Mutating a nanobody against a DUF1844 domain protein from Deinococcus

The target is a DUF1844 domain-containing protein from Deinococcus, shown here as a sequence that may be one domain of it. The binder is a nanobody of 115 residues.

Target sequence: MPNADFVGLVQSLLSTAEGAMGEFSPVHHRVQNDGLARDRAKKTVESSLRLLIMLQEKTRGNLDFTESDILSSAIQVVRDYHHQFEA
Starting nanobody: EVQLVESGGGLVQTGDSLRLSCAASGSEFDKYSVAWFRQAPGKQRELVARVSRLGFMDYADFAKVRFTISRDTAKQTVYLQMSSLRPEDTAVYYCAVGRVGKKYWGQGTQVTVSS

Predicted starting complex, target first:
């Protein structure tokens, strides 16, 4: 079954990017979540994306289906965020 | 654009269970995190529970044991299962979706818990 620590790490990286973008996230329990200023949000999203991609490369061939699906899905979400900064 | 309609509220007794539903319409519902908030009279609206588009769930401290959020993407519906209800849970419960720069709110459903 999926490793709980691995899933938790992926969730933490995703949640950091969510918070930076001002989405409802575990680090913000307020009605208003404005996220970070644009420059800091971009750097935070880039960092989360880089770390998630690093996890994918370092775990190649060693994830079960659920772990792999969660990781690739999280990467796609954070890529969607990063795309919002490309003008 | 997303439109949200809450249902399932009502008057119940202390100790009862109640399931709230939030039906979403419009495109891209599965691209949002979804949350339940509540607002008691004279108080600020507060987070109850959240579910990310990947299914990760977070709860306010008062909800961690007694409430469960879930999401049915095929039906574009989010649920809040509330158990062991108490008078302090009396509030209007709102469904909301959040994305960068935009938040969409439902009209709310009243939950009243009597002694």
């Amino acid at each position: 079954m999926p490793n709980a620590d691995f899933v938790g790490l992926v969730q933490s990286l995703l949640s950091t990017a969510e918070g930076a973008m001002g989405e409802f996230s575990p680090v913000h329990h307020r009605v208003q979540n404005d996220g970070l200023a644009r420059d800091r949000a971009k750097k935070t999203v880039e960092s989360s994306l880089r770390l998630l991609i690093m996890l994918q490369e370092k775990t190649r061939g060693n994830l079960d289906f659920t772990e792999s699906d969660i990781l690739s899905s999280a990467i796609q979400v954070v890529r969607d965020y990063h795309h919002q900064f490309e003008a | 654009e997303v439109q949200l309609v809450e249902s399932g509220g009502g008057l119940v007794q202390t100790g009862d269970s109640l399931r709230l539903s939030c039906a979403a319409s419009g495109s891209e519902f599965d691209k949002y995190s979804v949350a339940w908030f509540r607002q008691a009279p004279g108080k600020q609206r507060e987070l109850v529970a959240r579910v990310s588009r990947l299914g990760f769930m977070d709860y306010a401290d008062f909800a961690k044991v007694r409430f469960t959020i879930s999401r049915d993407t095929a039906k574009q519906t989010v649920y809040l299962q509330m158990s062991s209800l108490r008078p302090e849970d009396t509030a209007v419960y709102y469904c909301a979706v959040g994305r960068v720069g935009k938040k969409y709110w439902g009209q709310g459903t009243q939950v009243t818990v009597s002694s």

Every structure and every binding outcome below is a computed prediction, and none has been measured at the bench.

The modelled site on the target combines helical residues with a short loop. The helices offer a greasy patch that includes the target's Val7, Leu14, Ile70, Ala74 and Val77, with the acids Glu18 and Asp80 also within reach. The loop runs from Gly22 to Pro26, and its Phe24 is the most heavily contacted residue. In the starting nanobody, CDR2 covers the greasy patch with Leu54 and Phe56, while Arg50 pairs with the target's Glu18 and Arg53 with its Asp80. Ala35, Phe37, Ala96 and Lys103 gather around the target's Phe24, and Val100 in CDR3 rests on its Met21.

Each mutant is compared with the baseline, meaning the best design so far. A mutant predicted to bind better becomes the new baseline; otherwise the baseline stays.

1. Q: Does tryptophan in place of Val97, in CDR3, reduce predicted binding to the target? A: Yes, it reduces it, and the baseline stays. Val97 sits at the edge of the interface, with only a faint contact to the target's Phe24. The model can't place the tryptophan mutant reliably, so there are no new contacts to read. Tryptophan is much larger than valine, and a likely reason is that this spot has no room for it.

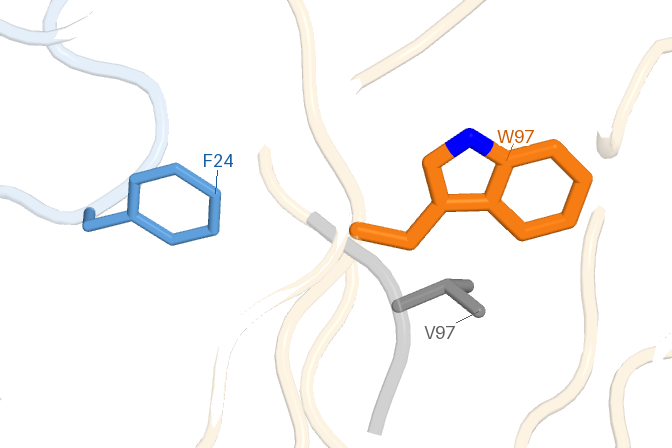
Tryptophan in place of Val97, near the target's Phe24, with the old side chain in gray, the new one in orange and the target's residue in blue. The close-ups each come from a single predicted structure, whose polar contacts are dashed; only those that persist from model to model count as bonds in the text.

2. Q: Can you please tell me, is the mutant with leucine in place of Arg50 and aspartate in place of Leu54 better, worse, or the same as the baseline for predicted binding? A: Worse, so the baseline is unchanged. Both positions are in CDR2. Arg50 pairs with the target's Glu18 and hydrogen-bonds to the backbone of its Phe24; Leu54 lies against the target's Leu14, Ser73, Ala74 and Val77. The mutant has no dependable modelled pose. Losing a positive charge beside an acid and putting a negative one on a greasy patch could both hurt, but the two mutations aren't tested apart.

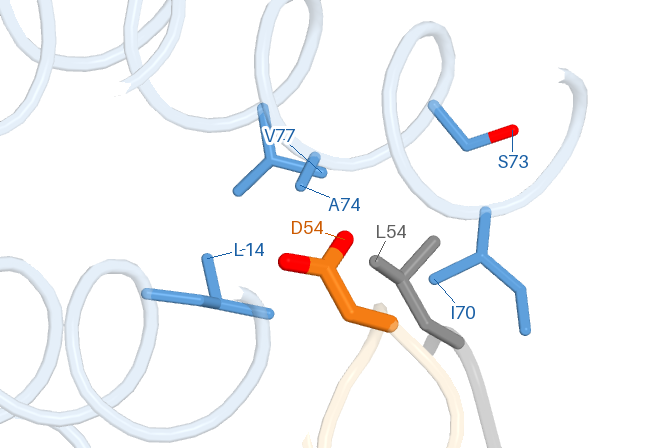
Aspartate in place of Leu54, laid onto the earlier design's pose, with the target's Leu14, Ile70, Ser73, Ala74 and Val77.

3. Q: Is phenylalanine in place of Val100, in CDR3, an improvement over the baseline for predicted binding? A: Yes, an improvement, and this mutant becomes the new baseline. Val100 touches only the target's Met21. Phe100 keeps that contact, adds the target's Phe85, and forms a backbone-to-backbone hydrogen bond with Met21. Nearby, the binder's Ser33 now hydrogen-bonds to the target's Glu18 and Arg99 pairs with its Glu23. The larger aromatic side chain probably helps by covering more greasy surface.

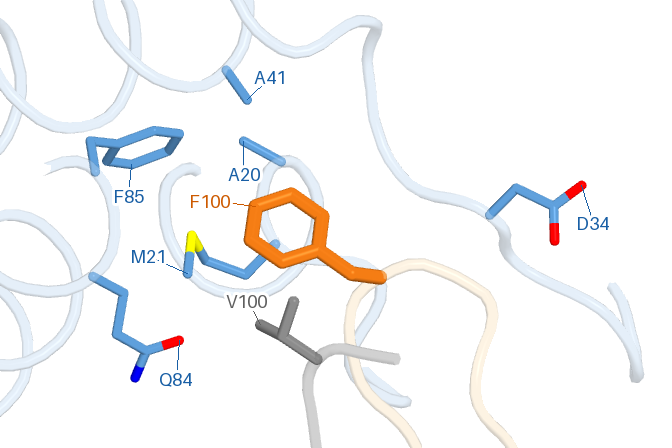
Phenylalanine in place of Val100, with the target's Ala20, Met21, Asp34, Ala41, Gln84 and Phe85.

4. Q: Can you tell me whether serine in place of Phe56, in CDR2, improves or worsens predicted binding to the target? A: It worsens it, by a wide margin, and the baseline stays. Phe56 sits against the target's Val7, Gln11 and Leu14. With serine there, the modelling settles on no trustworthy pose. Serine is small and polar, so it presumably can't fill the greasy contact that phenylalanine makes.

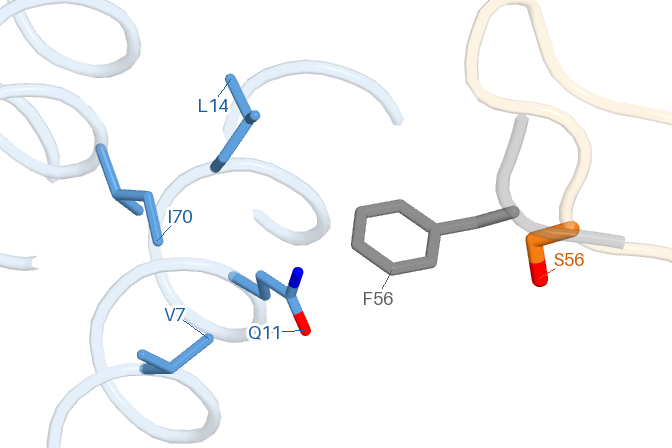
Serine in place of Phe56, with the target's Val7, Gln11, Leu14 and Ile70.

5. Q: Does aspartate in place of Ser33, in CDR1, reduce predicted binding to the target? A: Yes, it reduces it, and the baseline holds its place. In the baseline, Ser33 hydrogen-bonds to two of the target's acids, Glu18 and Glu23. The aspartate mutant gives no interface that can be read with confidence. Aspartate is itself negative, so repulsion from those two glutamates is a reasonable explanation.

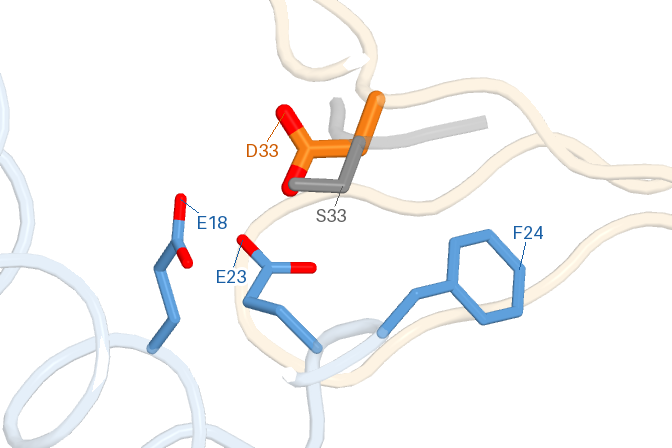
Aspartate in place of Ser33, with the target's Glu18, Glu23 and Phe24.

6. Q: Is the mutant with tyrosine in place of Arg53, in CDR2, better, worse, or the same as the baseline for predicted binding? A: Much worse, so the baseline carries on. Arg53 does two jobs: it lies along the target's Val77 and forms a salt bridge with its Asp80. The model is unsure where the tyrosine mutant sits. Tyrosine has no positive charge to offer Asp80, which is probably a large part of the loss.

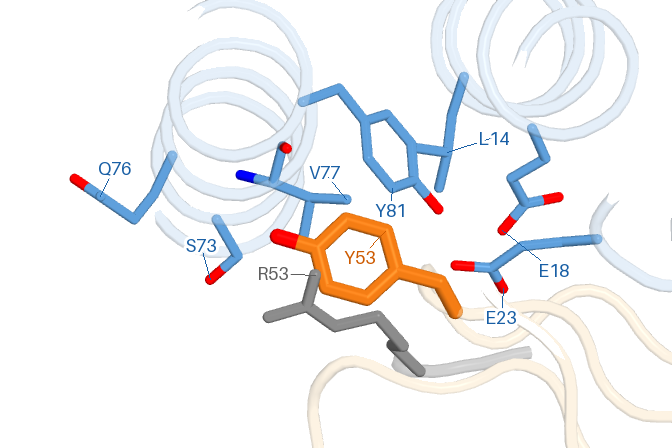
Tyrosine in place of Arg53, laid onto the earlier design's pose, with the target's Leu14, Glu18, Glu23, Ser73, Gln76, Val77 and Tyr81.

7. Q: Is the mutant with threonine in place of Met57, in CDR2, and serine in place of Gly98, in CDR3, an improvement over the baseline for predicted binding? A: Yes, an improvement, and both mutations are carried forward. Met57 has no steady contact with the target, and Thr57 only grazes its Gln11. Ser98 does more than Gly98: it hydrogen-bonds to the target's Glu23 and rests on its Phe24. The backbones of Arg99 and Phe100 also hydrogen-bond to Glu23, while Ser33 gives up its hydrogen bonds to Glu18 and Glu23. The new contacts point towards Ser98, but the pair is never separated, so the credit stays shared.

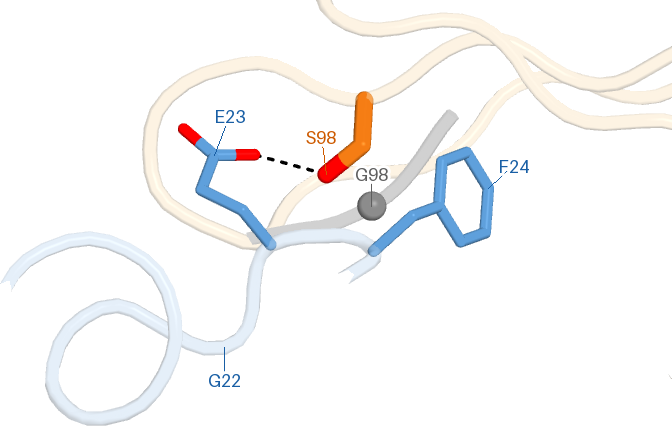
Serine in place of Gly98, with the target's Gly22, Glu23 and Phe24.

8. Q: Can you tell me whether threonine in place of Val97 and asparagine in place of Phe100, both in CDR3, improve or worsen predicted binding to the target? A: They worsen it greatly, and the baseline stays. Val97 still makes only a marginal contact with the target's Phe24. Phe100 now lies against the target's Met21, Tyr81 and Gln84. The double mutant has no convincing modelled pose. Asparagine is smaller and more polar than phenylalanine, a poor match for that surface, though this test can't say how much Thr97 contributes.

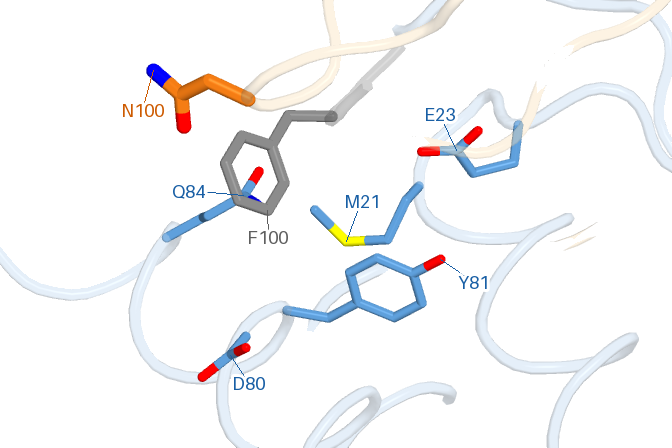
Asparagine in place of Phe100, with the target's Met21, Glu23, Asp80, Tyr81 and Gln84.

9. Q: Does putting arginine in place of Leu54 and glycine in place of Phe56, both in CDR2, reduce predicted binding to the target? A: Yes, it reduces it sharply, and the baseline is kept. Leu54 and Phe56 together cover the target's Val7, Leu14, Ala74 and Val77. No reliable pose comes out for the mutant. One greasy side chain becomes charged and the other disappears, which likely strips this patch of its cover; the share of each mutation is unknown.

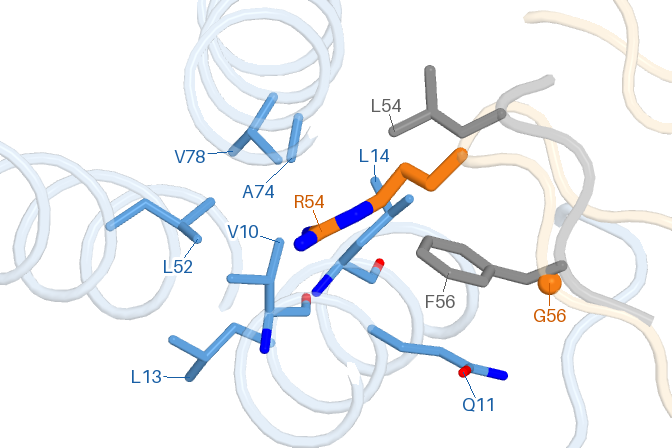
Arginine in place of Leu54 and glycine in place of Phe56, laid onto the earlier design's pose, with the target's Val10, Gln11, Leu13, Leu14, Leu52, Ala74 and Val78.

10. Q: Is the mutant with glycine in place of Ser33, in CDR1, and methionine in place of Gly101, in CDR3, better, worse, or the same as the baseline for predicted binding? A: Worse, and the baseline stands. Met101 reaches the target's Met21, Val31 and Phe85, but the backbone hydrogen bond between Gly101 and Met21 is gone. The whole binder shifts, and Arg50 loses its contacts with the target's Ser25 and Pro26. The gains at Met101 seem not to repay what the shift costs, and the two mutations can't be told apart.

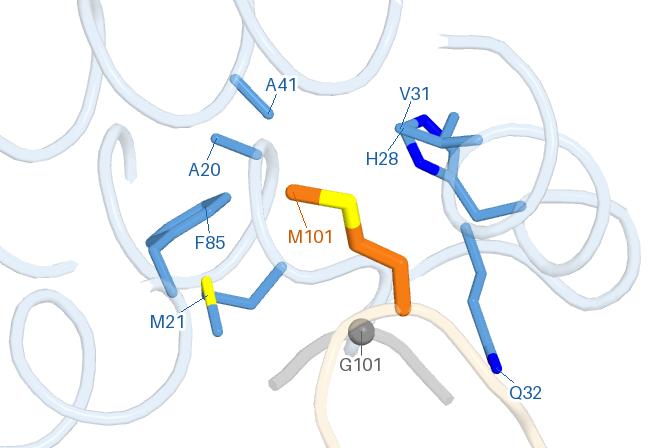
Methionine in place of Gly101, with the old binder laid onto the new pose and the target's Ala20, Met21, His28, Val31, Gln32, Ala41 and Phe85.

11. Q: Is tyrosine in place of Phe56, in CDR2, an improvement over the baseline for predicted binding? A: No, it's a step backward, and the baseline remains. Tyr56 keeps phenylalanine's contacts with the target's Gln11 and Leu14 but loses Val7. The two side chains differ only by a hydroxyl group, so the added polarity is probably unwelcome on this greasy surface.

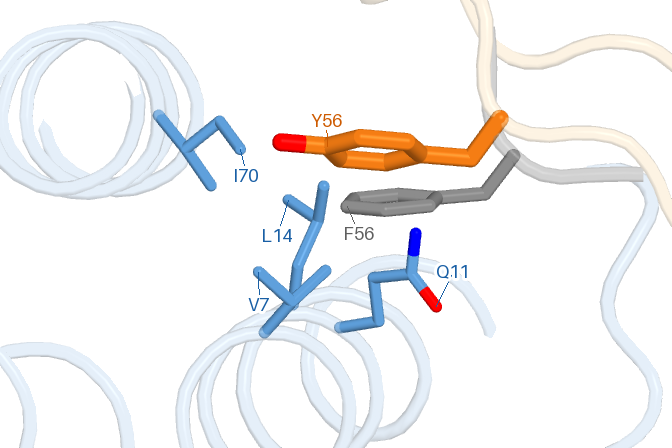
Tyrosine in place of Phe56, with the target's Val7, Gln11, Leu14 and Ile70.

12. Q: Can you tell me whether histidine in place of Phe56 improves or worsens predicted binding to the target? A: It worsens it, so Phe56 stays in the baseline. His56 holds on to the target's Gln11 alone, losing Val7 and Leu14. Arg50 gains a salt bridge with the target's Glu18 and a hydrogen bond to the backbone of Phe24, yet the prediction still falls. Histidine is aromatic but more polar than phenylalanine, which again looks like a poor fit here.

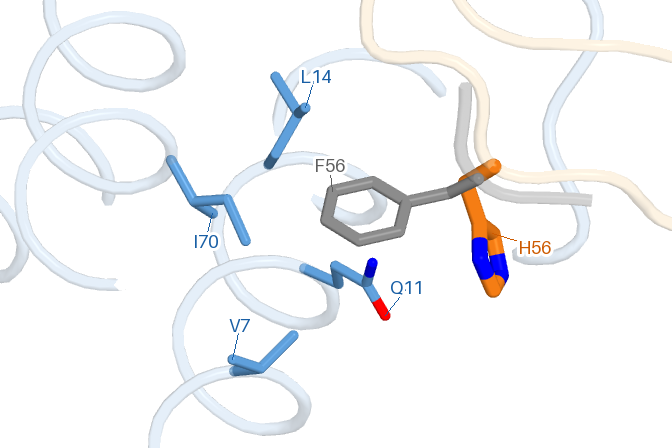
Histidine in place of Phe56, with the target's Val7, Gln11, Leu14 and Ile70.

13. Q: Does valine in place of Phe100, in CDR3, reduce predicted binding to the target? A: Yes, by a large amount, and the baseline keeps its phenylalanine. Val100 retains the backbone hydrogen bond to the target's Glu23 and still touches Gln84, but loses Met21 and Tyr81. Arg50 picks up a salt bridge with the target's Glu18, without rescuing the result. Valine is greasy too, so what's missing is most likely size.

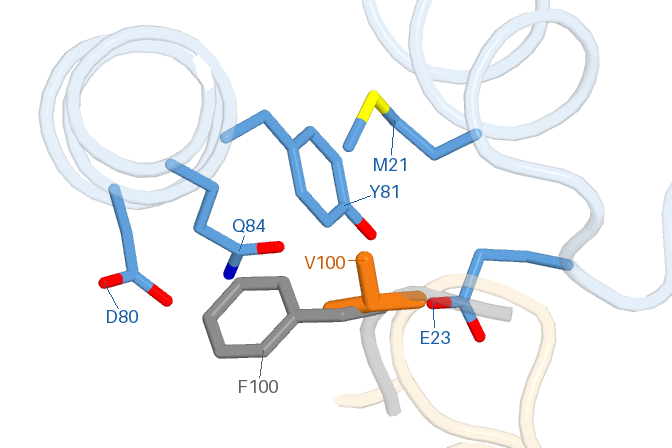
Valine in place of Phe100, with the target's Met21, Glu23, Asp80, Tyr81 and Gln84.

14. Q: Is the mutant with glutamine in place of Ala35, in CDR1, better, worse, or the same as the baseline for predicted binding? A: Worse, and the baseline is unchanged. Ala35 sits snugly against the target's Phe24; Gln35 loses that and only brushes Glu23. The binder shifts, moving Phe37 from the target's Phe24 to Ser25 and Pro26. Glutamine is bulkier and more polar than alanine, so it probably disturbs the close packing around Phe24.

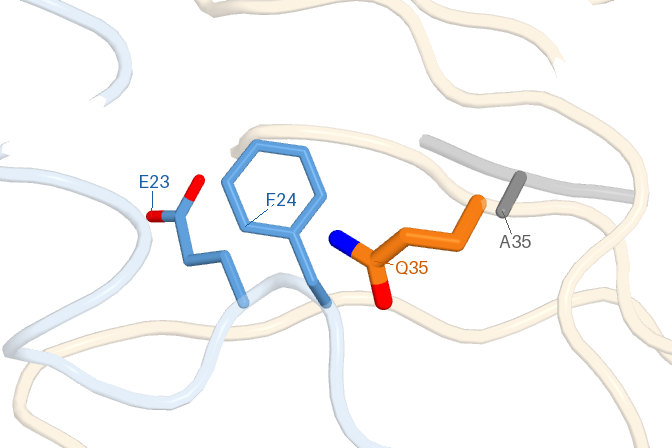
Glutamine in place of Ala35, with the target's Glu23 and Phe24.

15. Q: Is valine in place of Ser33, in CDR1, an improvement over the baseline for predicted binding? A: Yes, an improvement, and Val33 joins the baseline. Ser33 has only slight contact with the target's Glu23 and Phe24 by this stage, whereas Val33 lies firmly against Glu23. Around it, Arg50 forms a salt bridge with the target's Glu18, the backbone of Gly101 hydrogen-bonds to Glu23, and Trp105 settles on Phe24. Valine is larger than serine and uncharged, so it may fill the space better without repelling the nearby acids.

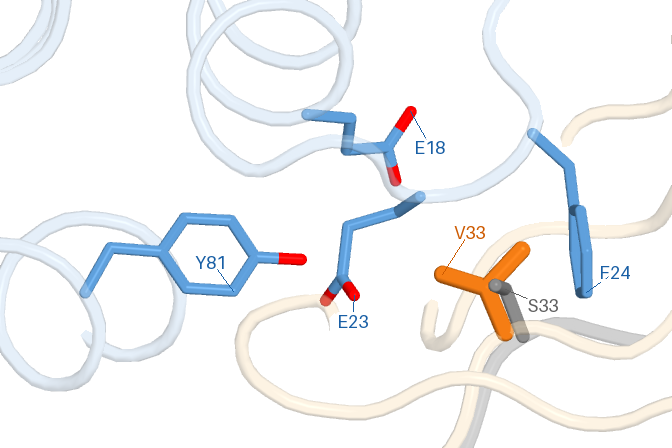
Valine in place of Ser33, with the target's Glu18, Glu23, Phe24 and Tyr81.

16. Q: Can you tell me whether asparagine in place of Asp58, in CDR2, improves or worsens predicted binding to the target? A: Neither; it looks neutral, and the baseline keeps Asp58. Both side chains rest on the target's Pro26. They are close in size and differ in charge, so the negative charge seems to matter little here.

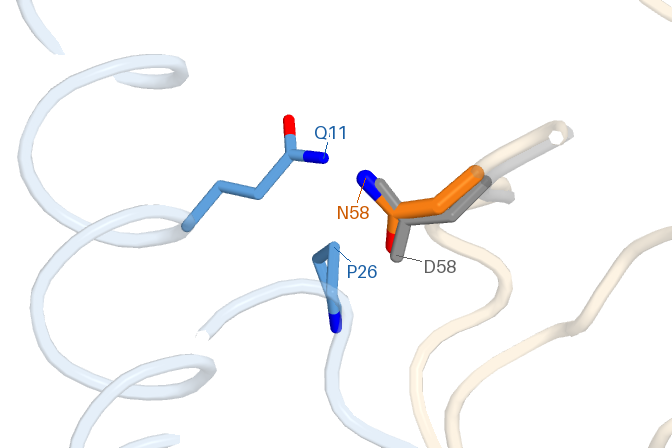
Asparagine in place of Asp58, with the target's Gln11 and Pro26.

17. Q: Does the mutant with leucine in place of Ser98 and tyrosine in place of Phe100, both in CDR3, show reduced predicted binding to the target? A: Yes, strongly reduced, and the baseline stays. Ser98 hydrogen-bonds to the target's Glu23 and touches Phe24, while Phe100 lies among Met21, Asp80, Tyr81 and Gln84. The mutant's pose is too uncertain to interpret. Leucine can't make serine's side-chain hydrogen bond, which may be part of the cause, but the effect of Tyr100 isn't isolated.

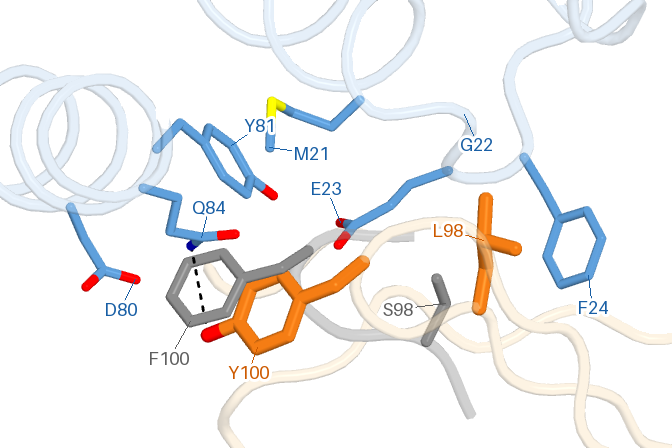
Leucine in place of Ser98 and tyrosine in place of Phe100, with the target's Met21, Gly22, Glu23, Phe24, Asp80, Tyr81 and Gln84.

18. Q: Is the mutant with lysine in place of Ser52, in CDR2, better, worse, or the same as the baseline for predicted binding? A: Worse, so the baseline stays as it is. Lys52 gains a hydrogen bond to the target's Ser15 and lies against Glu18, where Ser52 makes only light contact. However, Arg50 loses its salt bridge with that same Glu18. Perhaps the two positive side chains compete for one acid, leaving no net gain.

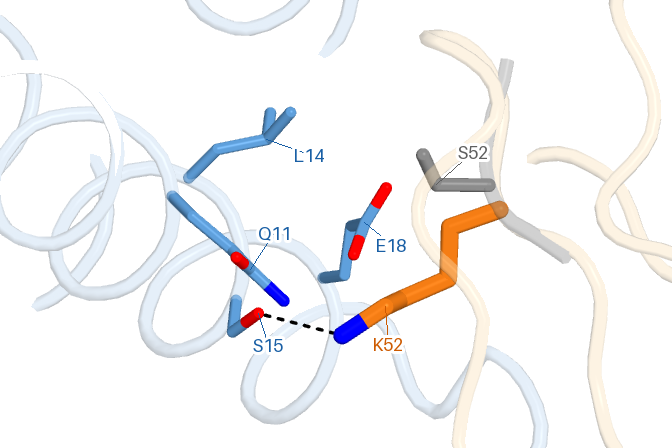
Lysine in place of Ser52, with the target's Gln11, Leu14, Ser15 and Glu18.

The best design overall is therefore the mutant from trial 15, which carries Val33, Thr57, Ser98 and Phe100. It is predicted to bind far better than the starting nanobody, though its modelled interface earns only moderate confidence.

Final nanobody: EVQLVESGGGLVQTGDSLRLSCAASGSEFDKYVVAWFRQAPGKQRELVARVSRLGFTDYADFAKVRFTISRDTAKQTVYLQMSSLRPEDTAVYYCAVSRFGKKYWGQGTQVTVSS

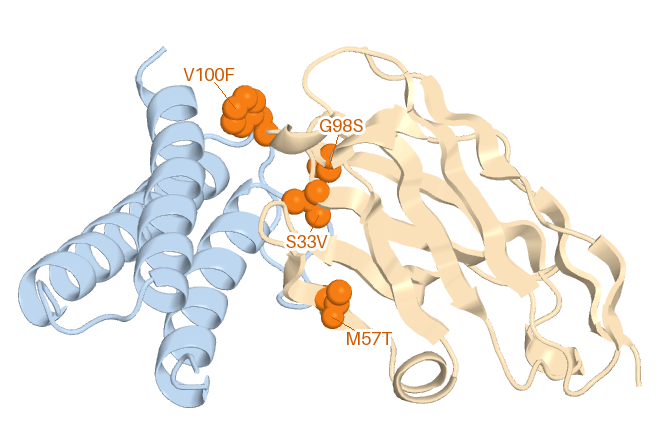
The whole final complex, with the target in pale blue, the binder in pale orange and the side chains that differ from the start as orange spheres.

What does this target want from a binder? The predictions favor a large, purely greasy aromatic at two positions. At 56, phenylalanine covers the target's Val7, Gln11 and Leu14, and tyrosine, histidine and serine each do worse alone. At 100, phenylalanine beats valine in both directions of the swap; asparagine and tyrosine also fail there, but only alongside a second mutation.

Charge matters at the edges of the patch. Arg53 should stay positive to face the target's Asp80. Arg50 probably should too, facing Glu18, though it is only tested together with Leu54. Leu54 itself looks best left greasy, since both mutants that give it a charge fail, each with a partner mutation. Adding a lysine at 52 doesn't help.

Around the target's Phe24 and Glu23, fit seems to count. Position 35 favors small alanine over glutamine. Position 33 favors valine over serine, and aspartate is best avoided so close to the target's acids. Ser98 makes useful-looking contacts, but its benefit is never separated from that of Thr57. Position 97 gains nothing from tryptophan, and position 58 tolerates either aspartate or asparagine.

In short, the predictions favor keeping the greasy centre greasy, placing positive charge opposite the target's acids, and avoiding bulk or polarity where the fit around Phe24 is already close.